Target: Ribosome-binding factor A, from Bacteria: MVTGGGKRATRVAELLREQIALILLHKSHDPRLKGLTVTGVEMSPDLKQARVFYLLREGADGEQVRTALKKALGFIKQELAREHLLRVMPEFFFLPDTGLDKAARLEELLHSLEVPESEKEPKG
Starting design, a nanobody: QVQLQESGGGLVQAGGSLRLSCAASRSSEKILVMNWYRQPPGMQRELVATITSSGRTEYADSVKGRFTISRDRARNTVYLQMNSLKPEDTGVYYCNAWAAKTGDNIVVDYWGQGTQVTVSS

Computed backbone of the complex, before any changes:
């Protein structure tokens, strides 16, 4: 259920889709991401998560894509911060656009990837 | 890296049944979703069935009521039971998996090699 922020979340998602696509197309020159298309973005209702859906050509190596996107994520955040699109930078997730498109299922799936608090940060 | 291997394809008469299997290798990556796709002769690959890690399933309209996707967690294997097969179900069936490492925010997919299903009239 989108509450209070539904129109804003939709507007932010549309802006992020455009900006991330442009950043990946024109500013990230990683050949492992060549041909990547950003097909959509969904914001969580609280705007803390941005779920970026993507497609690559058939035969792309998923492990190489993972590595390239992890490297590019820091750059993407820097570029988005310069654009002042968001008051708070969300946590970004990248997901293939190859089947599952229901928001409720995405929340469940992404929750299953969380690192327990006891493992996130060893105290130094 | 998740490696996927399909099996169970073959030739069957219309009205018959087949059970496809997709065995996934053990990996440091967590499998979030397993999908079955098919590619009919001369056509594009299309999604047939989905099963999530929580056990939720979805089906293409063309196979609802005839196909069932299920999972054996102990064998790390997903099945597609195909009943009441029609010539239109002919094609190469592919297993596809969404995977990510725990604590990672990048989900990628992996594909099997495909298994041929031929339904004769």
């Amino acid at each position: 259920m989108v509450t209070g922020g539904g129109k804003r979340a939709t507007r932010v998602a549309e802006l992020l889709r455009e900006q991330i696509a442009l950043i990946l197309l024109h500013k990230s020159h990683d050949p492992r991401l060549k041909g990547l298309t950003v097909t959509g973005v969904e914001m969580s209702p609280d705007l803390k998560q941005a779920r970026v859906f993507y497609l690559l050509r058939e035969g792309a190596d998923g492990e190489q894509v993972r590595t390239a996107l992890k490297k590019a994520l820091g750059f993407i955040k820097q570029e988005l911060a310069r654009e002042h699109l968001l008051r708070v930078m969300p946590e970004f997730f990248f997901l293939p656009d190859t089947g599952l498109d229901k928001a409720a299922r995405l929340e469940e799936l992404l929750h299953s990837l969380e690192v327990p608090e006891s493992e996130k940060e060893p105290k130094g | 890296q998740v490696q996927l291997q399909e099996s169970g394809g073959g030739l069957v008469q219309a009205g018959g049944s087949l059970r496809l299997s997709c065995a996934a290798s053990r990996s440091s990556e967590k499998i979030l979703v397993m999908n079955w796709y098919r590619q009919p002769p001369g056509m594009q690959r299309e999604l047939v069935a989905t099963i999530t890690s929580s056990g939720r399933t979805e089906y293409a309209d063309s196979v609802k009521g005839r196909f069932t996707i299920s999972r054996d967690r102990a064998r790390n294997t997903v099945y597609l039971q195909m009943n009441s097969l029609k010539p239109e179900d002919t094609g190469v069936y592919y297993c596809n998996a969404w995977a990510a490492k725990t604590g990672d925010n990048i989900v990628v997919d992996y594909w099997g090699q495909g298994t041929q299903v031929t339904v004769s009239s």

Nothing here has been measured: the structures are computed models, and every statement about binding is a computational prediction. Residues are numbered sequentially along each chain as shown.

## Mutant 1: L32M + E58I + I106Y

In the starting design, L32 (CDR1) packs against the target's L113. E58 (CDR2) forms a salt bridge with the target's R105. I106 (CDR3) sits among R66, L69, K70 and F94, and its backbone H-bonds to R66.

This mutant is predicted to bind far worse, so the starting design remains the incumbent. The model settles on no reliable pose, leaving no new contacts to read. One plausible factor is I106Y, which puts a bulky, polar-tipped ring where a compact greasy side chain sat, but the three mutations can't be separated.

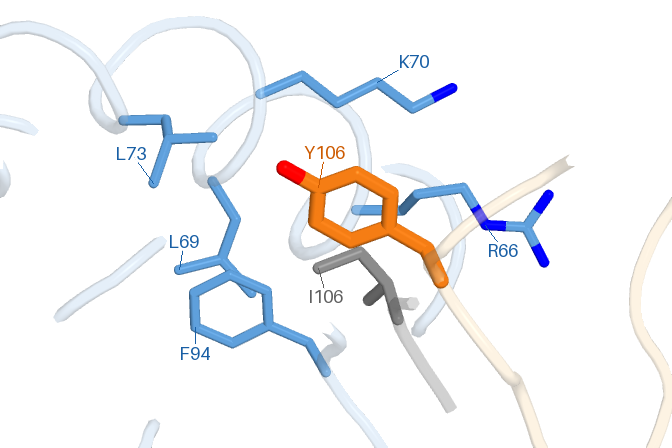
I106Y near target residues R66, L69, K70, L73 and F94, with the old side chain gray, the new one orange and the target blue. Each close-up shows one of several predicted models, with close polar atoms joined by dashes; the description keeps to bonds found in a majority of the models.

## Mutant 2: S54E + A100H + G103S + I106G

S54 (CDR2) H-bonds to the target's E108, while A100 (CDR3) packs on L113. G103 pairs with L113 backbone to backbone, and I106 is the same greasy CDR3 contact as before.

Predicted affinity falls sharply, and the incumbent stays. Again the pose is not trustworthy. Glycine has no side chain to fill the space I106 occupied, which probably hurts, though S54E also brings a negative charge towards E108.

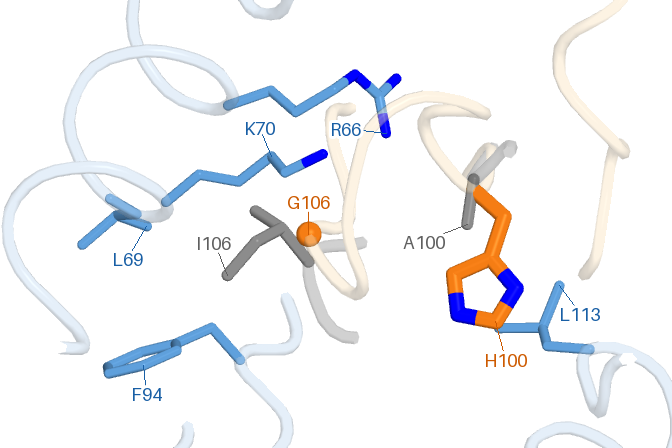
I106G and A100H laid onto the earlier design's pose, with target residues R66, L69, K70, F94 and L113.

## Mutant 3: L32V + N105L + V107I

L32 packs on L113. N105 (CDR3) uses its side chain to H-bond to the backbone of F92, packs on F92 and F93, and pairs with F94 through its backbone. V107 packs on L95 and P96, with backbone H-bonds to Y54 and F94.

The modelled interface deteriorates, and the incumbent stays. V32 now packs on L109 instead of L113. I107 keeps its old contacts and adds L109 and L113. L105 keeps the backbone pairing and packs on E91 and F93, but can't replace the side-chain H-bond. That loss is a likely contributor, since leucine has no polar group to offer.

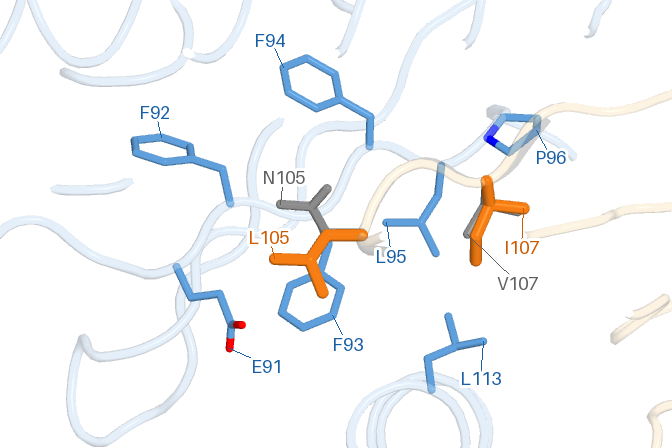
V107I and N105L beside target residues E91, F92, F93, F94, L95, P96 and L113.

## Mutant 4: V107I + D109S

V107 holds the same strand contacts as above, and D109, at the end of CDR3, packs on the target's P96.

Predicted affinity is about level with the incumbent, which keeps its place. I107 retains every old contact and adds L113, while S109 only grazes G62 and P96. Elsewhere, R56 loses its salt bridge with E108. Small gains and losses may simply cancel.

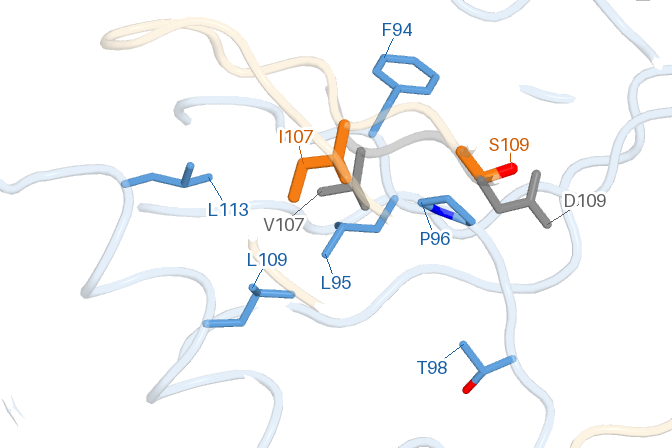
V107I and D109S beside target residues F94, L95, P96, T98, L109 and L113.

## Mutant 5: W98L + Y110E

W98 (CDR3) lays its large ring on the target's L95 and P96. Y110, near the end of CDR3, H-bonds to R66.

No real change in binding is predicted, so the incumbent holds. L98 makes only slight contact with P96 and T98. E110 H-bonds to the backbone of G62, but sits near the like-charged D61. The tryptophan seems to contribute less than its size suggests, though a gain from Y110E could be masking a loss.

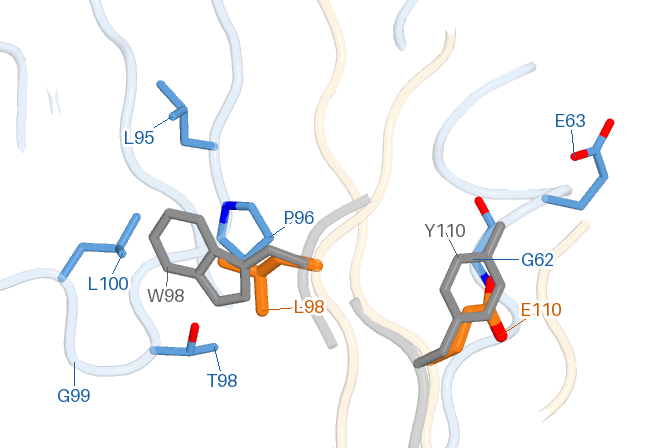
W98L and Y110E beside target residues G62, E63, L95, P96, T98, G99 and L100.

## Mutant 6: S54R + W98E + D104E

S54 H-bonds to E108, W98 packs on L95 and P96, and D104 (CDR3) forms salt bridges with the target's R66 and K70.

This mutant is predicted to strengthen binding and becomes the new incumbent. R54 packs on E108 and H111, E98 H-bonds to T98 and packs on R105, and E104 keeps both salt bridges. The first two mutations place charges beside oppositely charged target residues, which likely helps. The model doesn't say which matters more.

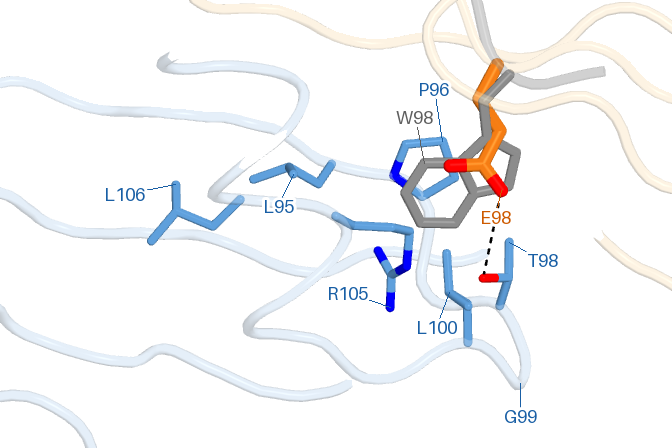
W98E beside target residues L95, P96, T98, G99, L100, R105 and L106.

## Mutant 7: L32F + A100L + E104L + N105L

In the new incumbent, L32 packs on E108 and L109, and A100 lightly touches R66 and L109. E104 bridges R66 and K70. N105's side chain H-bonds to E91 and to the backbone of F92.

Affinity is expected to drop heavily, so the incumbent stays. No dependable pose emerges. Leucines at 104 and 105 remove polar groups that face charged or H-bonding partners, a reasonable suspect, but four mutations arrive together.

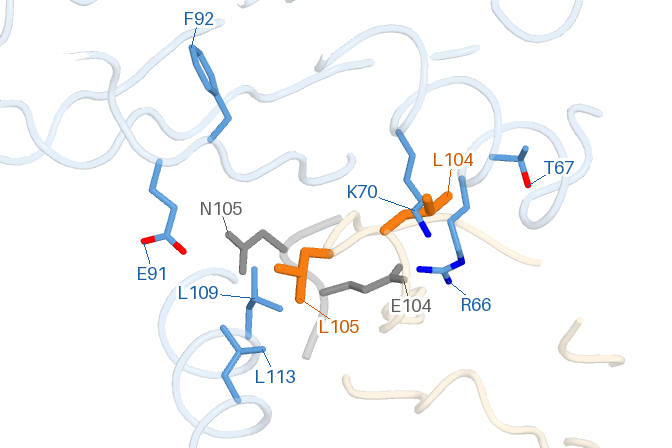
N105L and E104L laid onto the earlier design's pose, with target residues R66, T67, K70, E91, F92, L109 and L113.

## Mutant 8: S28T + E98D + G103F

S28 (CDR1) has no steady contact with the target. E98 H-bonds to T98 and packs on R105, and G103 just touches L113.

This one is predicted to bind worse, and the incumbent stays. D98 forms a salt bridge with R105 but loses the H-bond to T98. F103 gains little, brushing L113 and V115. Aspartate is shorter than glutamate, so it may not serve both partners, though the other mutations could also contribute.

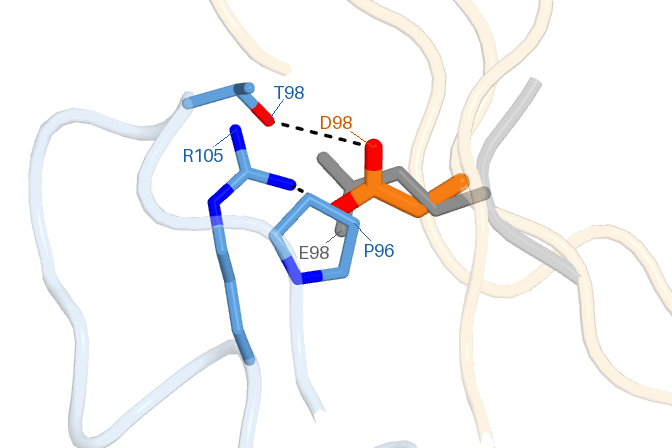
E98D beside target residues P96, T98 and R105.

## Mutant 9: E58N + A100V + N105R

E58 now packs on the target's L100, A100 has its light contacts with R66 and L109, and N105 has its H-bonds to E91 and F92.

Predicted affinity falls steeply, and the incumbent stays. The nanobody moves to a different pose: N58 packs on L22 and H26, V100 on L55, and R105 on T98, whose backbone it also H-bonds. The original interface is lost as a whole, so these contacts don't show which mutation is responsible.

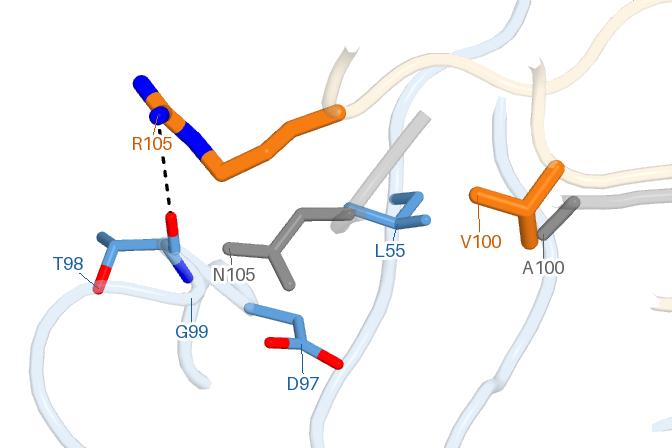
N105R and A100V in the new pose, with the old binder laid onto it and target residues L55, D97, T98 and G99.

## Mutant 10: S28T + T52S + R54F + E104D

S28 touches nothing steadily. T52 (CDR2) H-bonds to and packs on E108, R54 packs on E108 and H111, and E104 bridges R66 and K70.

The modelled interface deteriorates badly, so the incumbent stays, and no pose can be trusted. R54F swaps a positive charge beside E108 for a neutral ring, which probably costs something. E104D merely restores the starting residue, which had made the same salt bridges.

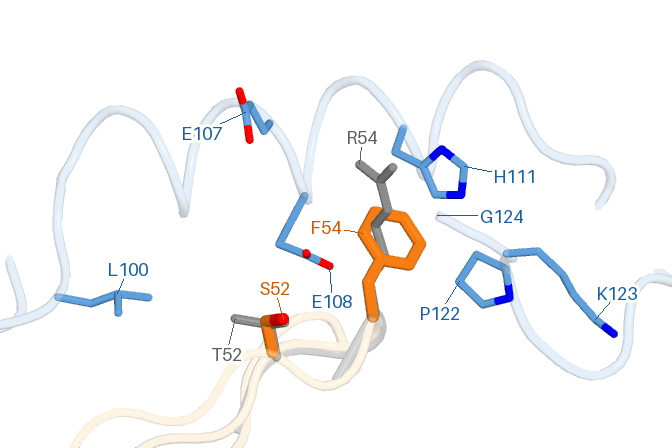
R54F and T52S laid onto the earlier design's pose, with target residues L100, E107, E108, H111, P122, K123 and G124.

## Mutant 11: A100M + V107I

A100 lightly touches R66 and L109. V107 packs on L95, P96 and L109, with its backbone H-bonded to Y54 and F94.

This mutant is predicted to weaken binding greatly, and the incumbent stays. The pose shifts again, with M100 packing on T39 and I107 on T37 and L55. V107I was tolerated alongside D109S, so the long methionine is the likelier problem, though the pair isn't separated here.

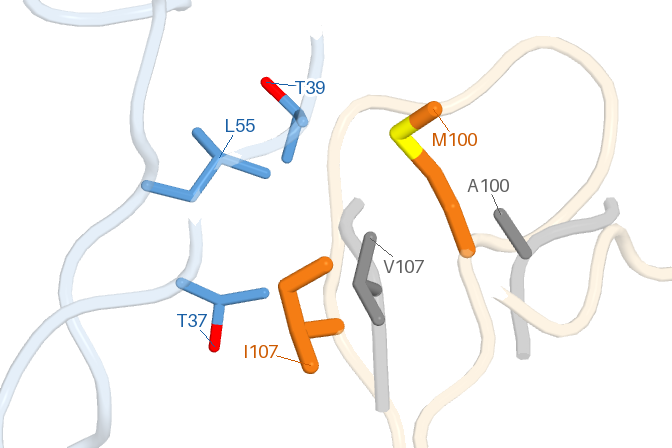
V107I and A100M in the new pose, with the old binder laid onto it and target residues T37, T39 and L55.

## Mutant 12: S53A + R56K + K101M + E104N

S53 (CDR2) H-bonds to E108 through both side chain and backbone, and R56 packs on A104. K101 (CDR3) bridges E63, and E104 bridges R66 and K70.

Binding is predicted to be about the same, so the incumbent keeps its place. A53 hardly meets E108, M101 packs on R66, and N104 only grazes L109 and L113. K56 gains a salt bridge with D101, which may offset part of the lost charge pairing.

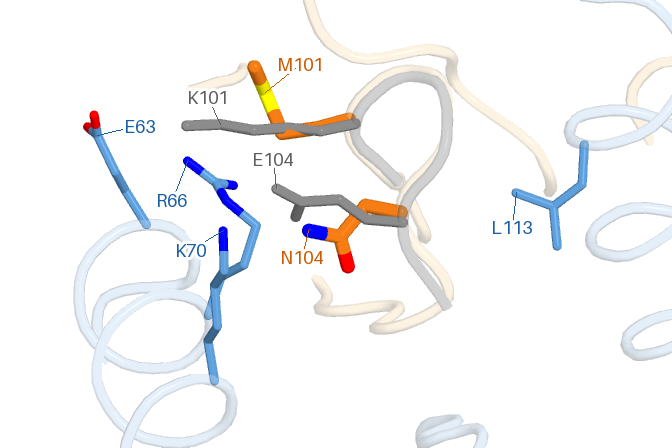
E104N and K101M beside target residues E63, R66, K70 and L113.

## Mutant 13: E58R + A99R + I106L

E58 packs on L100, the backbone of A99 (CDR3) H-bonds to R66, and I106 packs on R66, L69, K70 and F94.

The mutations together are expected to reduce affinity, and the incumbent stays. R58 gains a salt bridge with D101, and R99 keeps the backbone H-bond. L106 still packs on L69, K70 and F94 but loses R66. Leucine is just as greasy but shaped differently, so fit may be the issue.

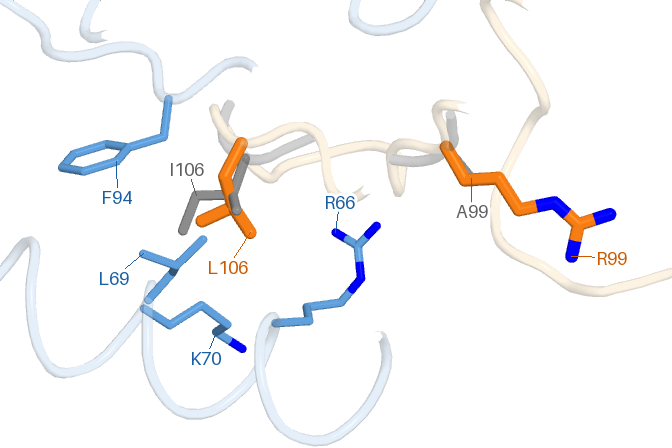
I106L and A99R beside target residues R66, L69, K70 and F94.

## Mutant 14: S53R + N105K

S53 has its two H-bonds to E108. N105 H-bonds to E91 and the backbone of F92, packs on F93, and pairs with F94 through its backbone.

Predicted affinity rises, making this the new incumbent. R53 barely meets E108. K105 forms a salt bridge with E91, packs on F93 and L113, and keeps the F94 pairing. A positive charge facing E91 is the likely benefit, although N105R carried that charge too and ended up in another pose, so charge alone is not enough.

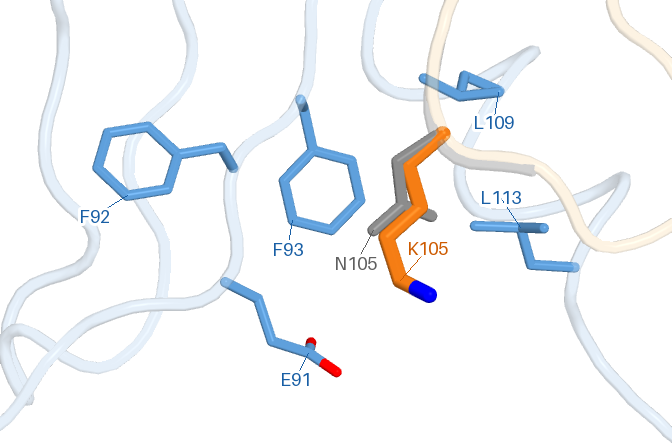
N105K beside target residues E91, F92, F93, L109 and L113.

## Mutant 15: T50I + R56Y + E98T + I106F

T50 (CDR2) lightly touches L100 and R105. In this incumbent R56 bridges D101 and E98 bridges R105, while I106 packs on R66, L69, K70 and F94.

It is predicted to bind far worse, and the incumbent stays. There is no credible pose to examine. R56Y and E98T together remove two charge pairs, and I106F adds bulk in a packed spot. Any of these may contribute.

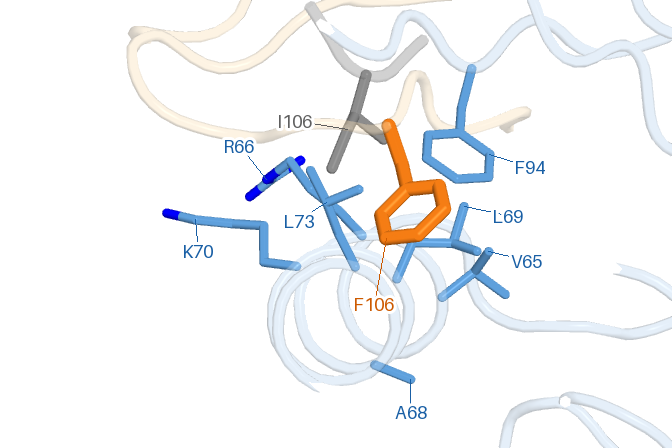
I106F laid onto the earlier design's pose, with target residues V65, R66, A68, L69, K70, L73 and F94.

## Mutant 16: G103W + V108E + D109S

G103 just touches L113. V108 (CDR3) packs on G62, V65 and R66, and D109 packs on P96.

A large loss of affinity is predicted, so the incumbent stays, and the model gives no firm pose. V108E puts a charge where a greasy side chain packed against V65, and G103W adds a great deal of bulk. Either could be responsible. D109S looks less suspect, having been tolerated alongside V107I.

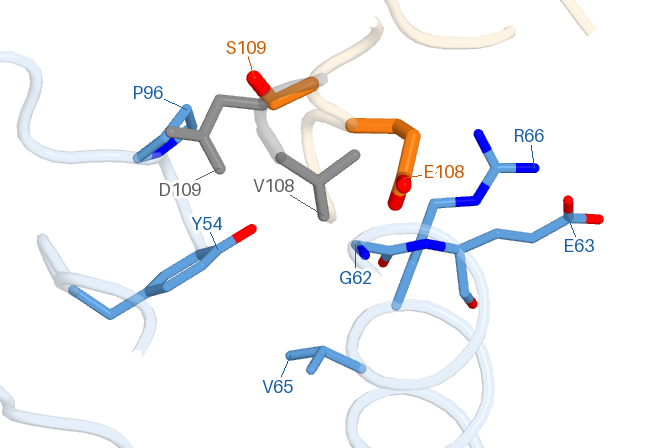
V108E and D109S beside target residues Y54, G62, E63, V65, R66 and P96.

## Mutant 17: E58S + A100V + T102P + D109P

E58 now sits near the like-charged D101. A100 barely reaches L109, T102 (CDR3) has no steady contact, and D109 packs on P96.

The modelled interface improves, and this mutant becomes the incumbent. S58 only grazes D101, V100 packs on L109, P102 still touches nothing steadily, and P109 packs on L56. Removing the repulsion at D101 and adding greasy contact at L109 both plausibly help, but the credit can't be divided.

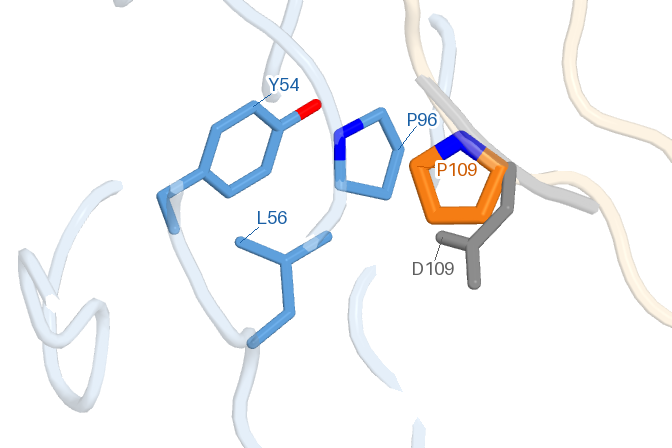
D109P beside target residues Y54, L56 and P96.

## Mutant 18: R54Y + G103K

R54 forms a salt bridge with E108, also H-bonds to it through its backbone, and packs on H111. G103 barely touches L113.

Binding is predicted to be much weaker, and the incumbent stays. No reliable pose is found. Tyrosine can't replace the positive charge beside E108, a likely part of the loss, while the effect of G103K remains unknown.

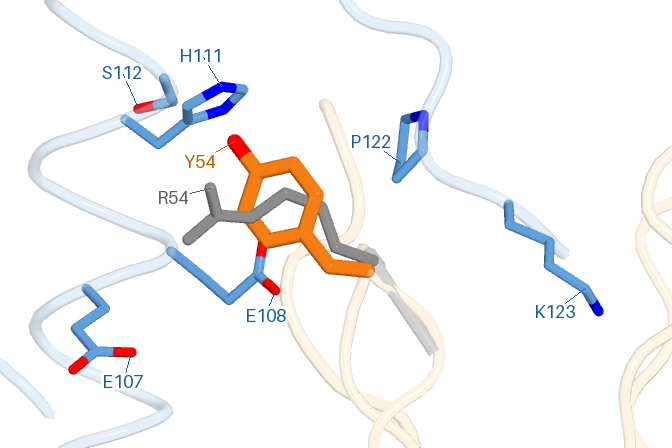
R54Y laid onto the earlier design's pose, with target residues E107, E108, H111, S112, P122 and K123.

## The overall best

The best design is mutant 17, predicted to bind far better than the starting design: QVQLQESGGGLVQAGGSLRLSCAASRSSEKILVMNWYRQPPGMQRELVATITRRGRTSYADSVKGRFTISRDRARNTVYLQMNSLKPEDTGVYYCNAEAVKPGEKIVVPYWGQGTQVTVSS

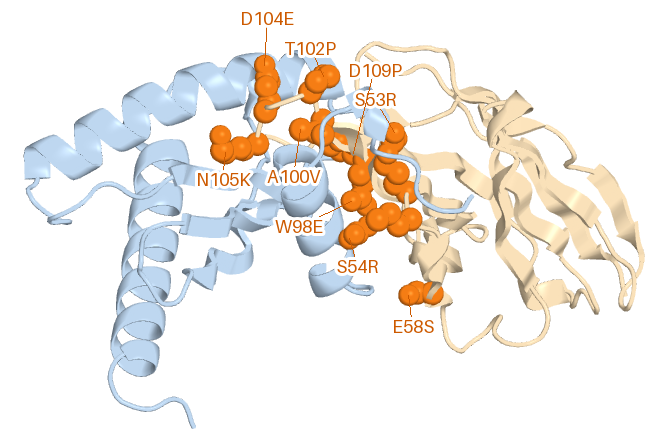
The whole final complex, with the target pale blue, the binder pale orange, and the side chains that differ from the start as orange spheres.

## What this target wants from a binder

The predictions favor a greasy CDR3 core flanked by well-placed charges. At 106, isoleucine packs on R66, L69, K70 and F94; mutants with Y, G, L or F there all do worse, though always with other mutations present. Valine suits 107, where isoleucine brings no predicted gain, and 108, where the one mutant with glutamate fails.

Around that core, charges should oppose the target's. Arginine at 54 suits E108, glutamate at 98 suits R105, and lysine at 105 suits E91 while still packing on F93 and L113. Leucine and arginine at 105 appear only in losing mutants. An acid at 104 can pair with K70, but the tie with E104N suggests it is not essential.

Size needs care at 100: valine is part of the best design, but also of a failed one, while H, L and M appear only in failures. Every mutant that changes L32 or G103 loses, so leaving both alone is the cautious choice, although neither is tested singly. Near D101, serine at 58 is favored over glutamate, but only as part of a group of mutations.

The things to avoid are bulk or a missing side chain at 106, a charge at 108, and loss of the positive charge at 54.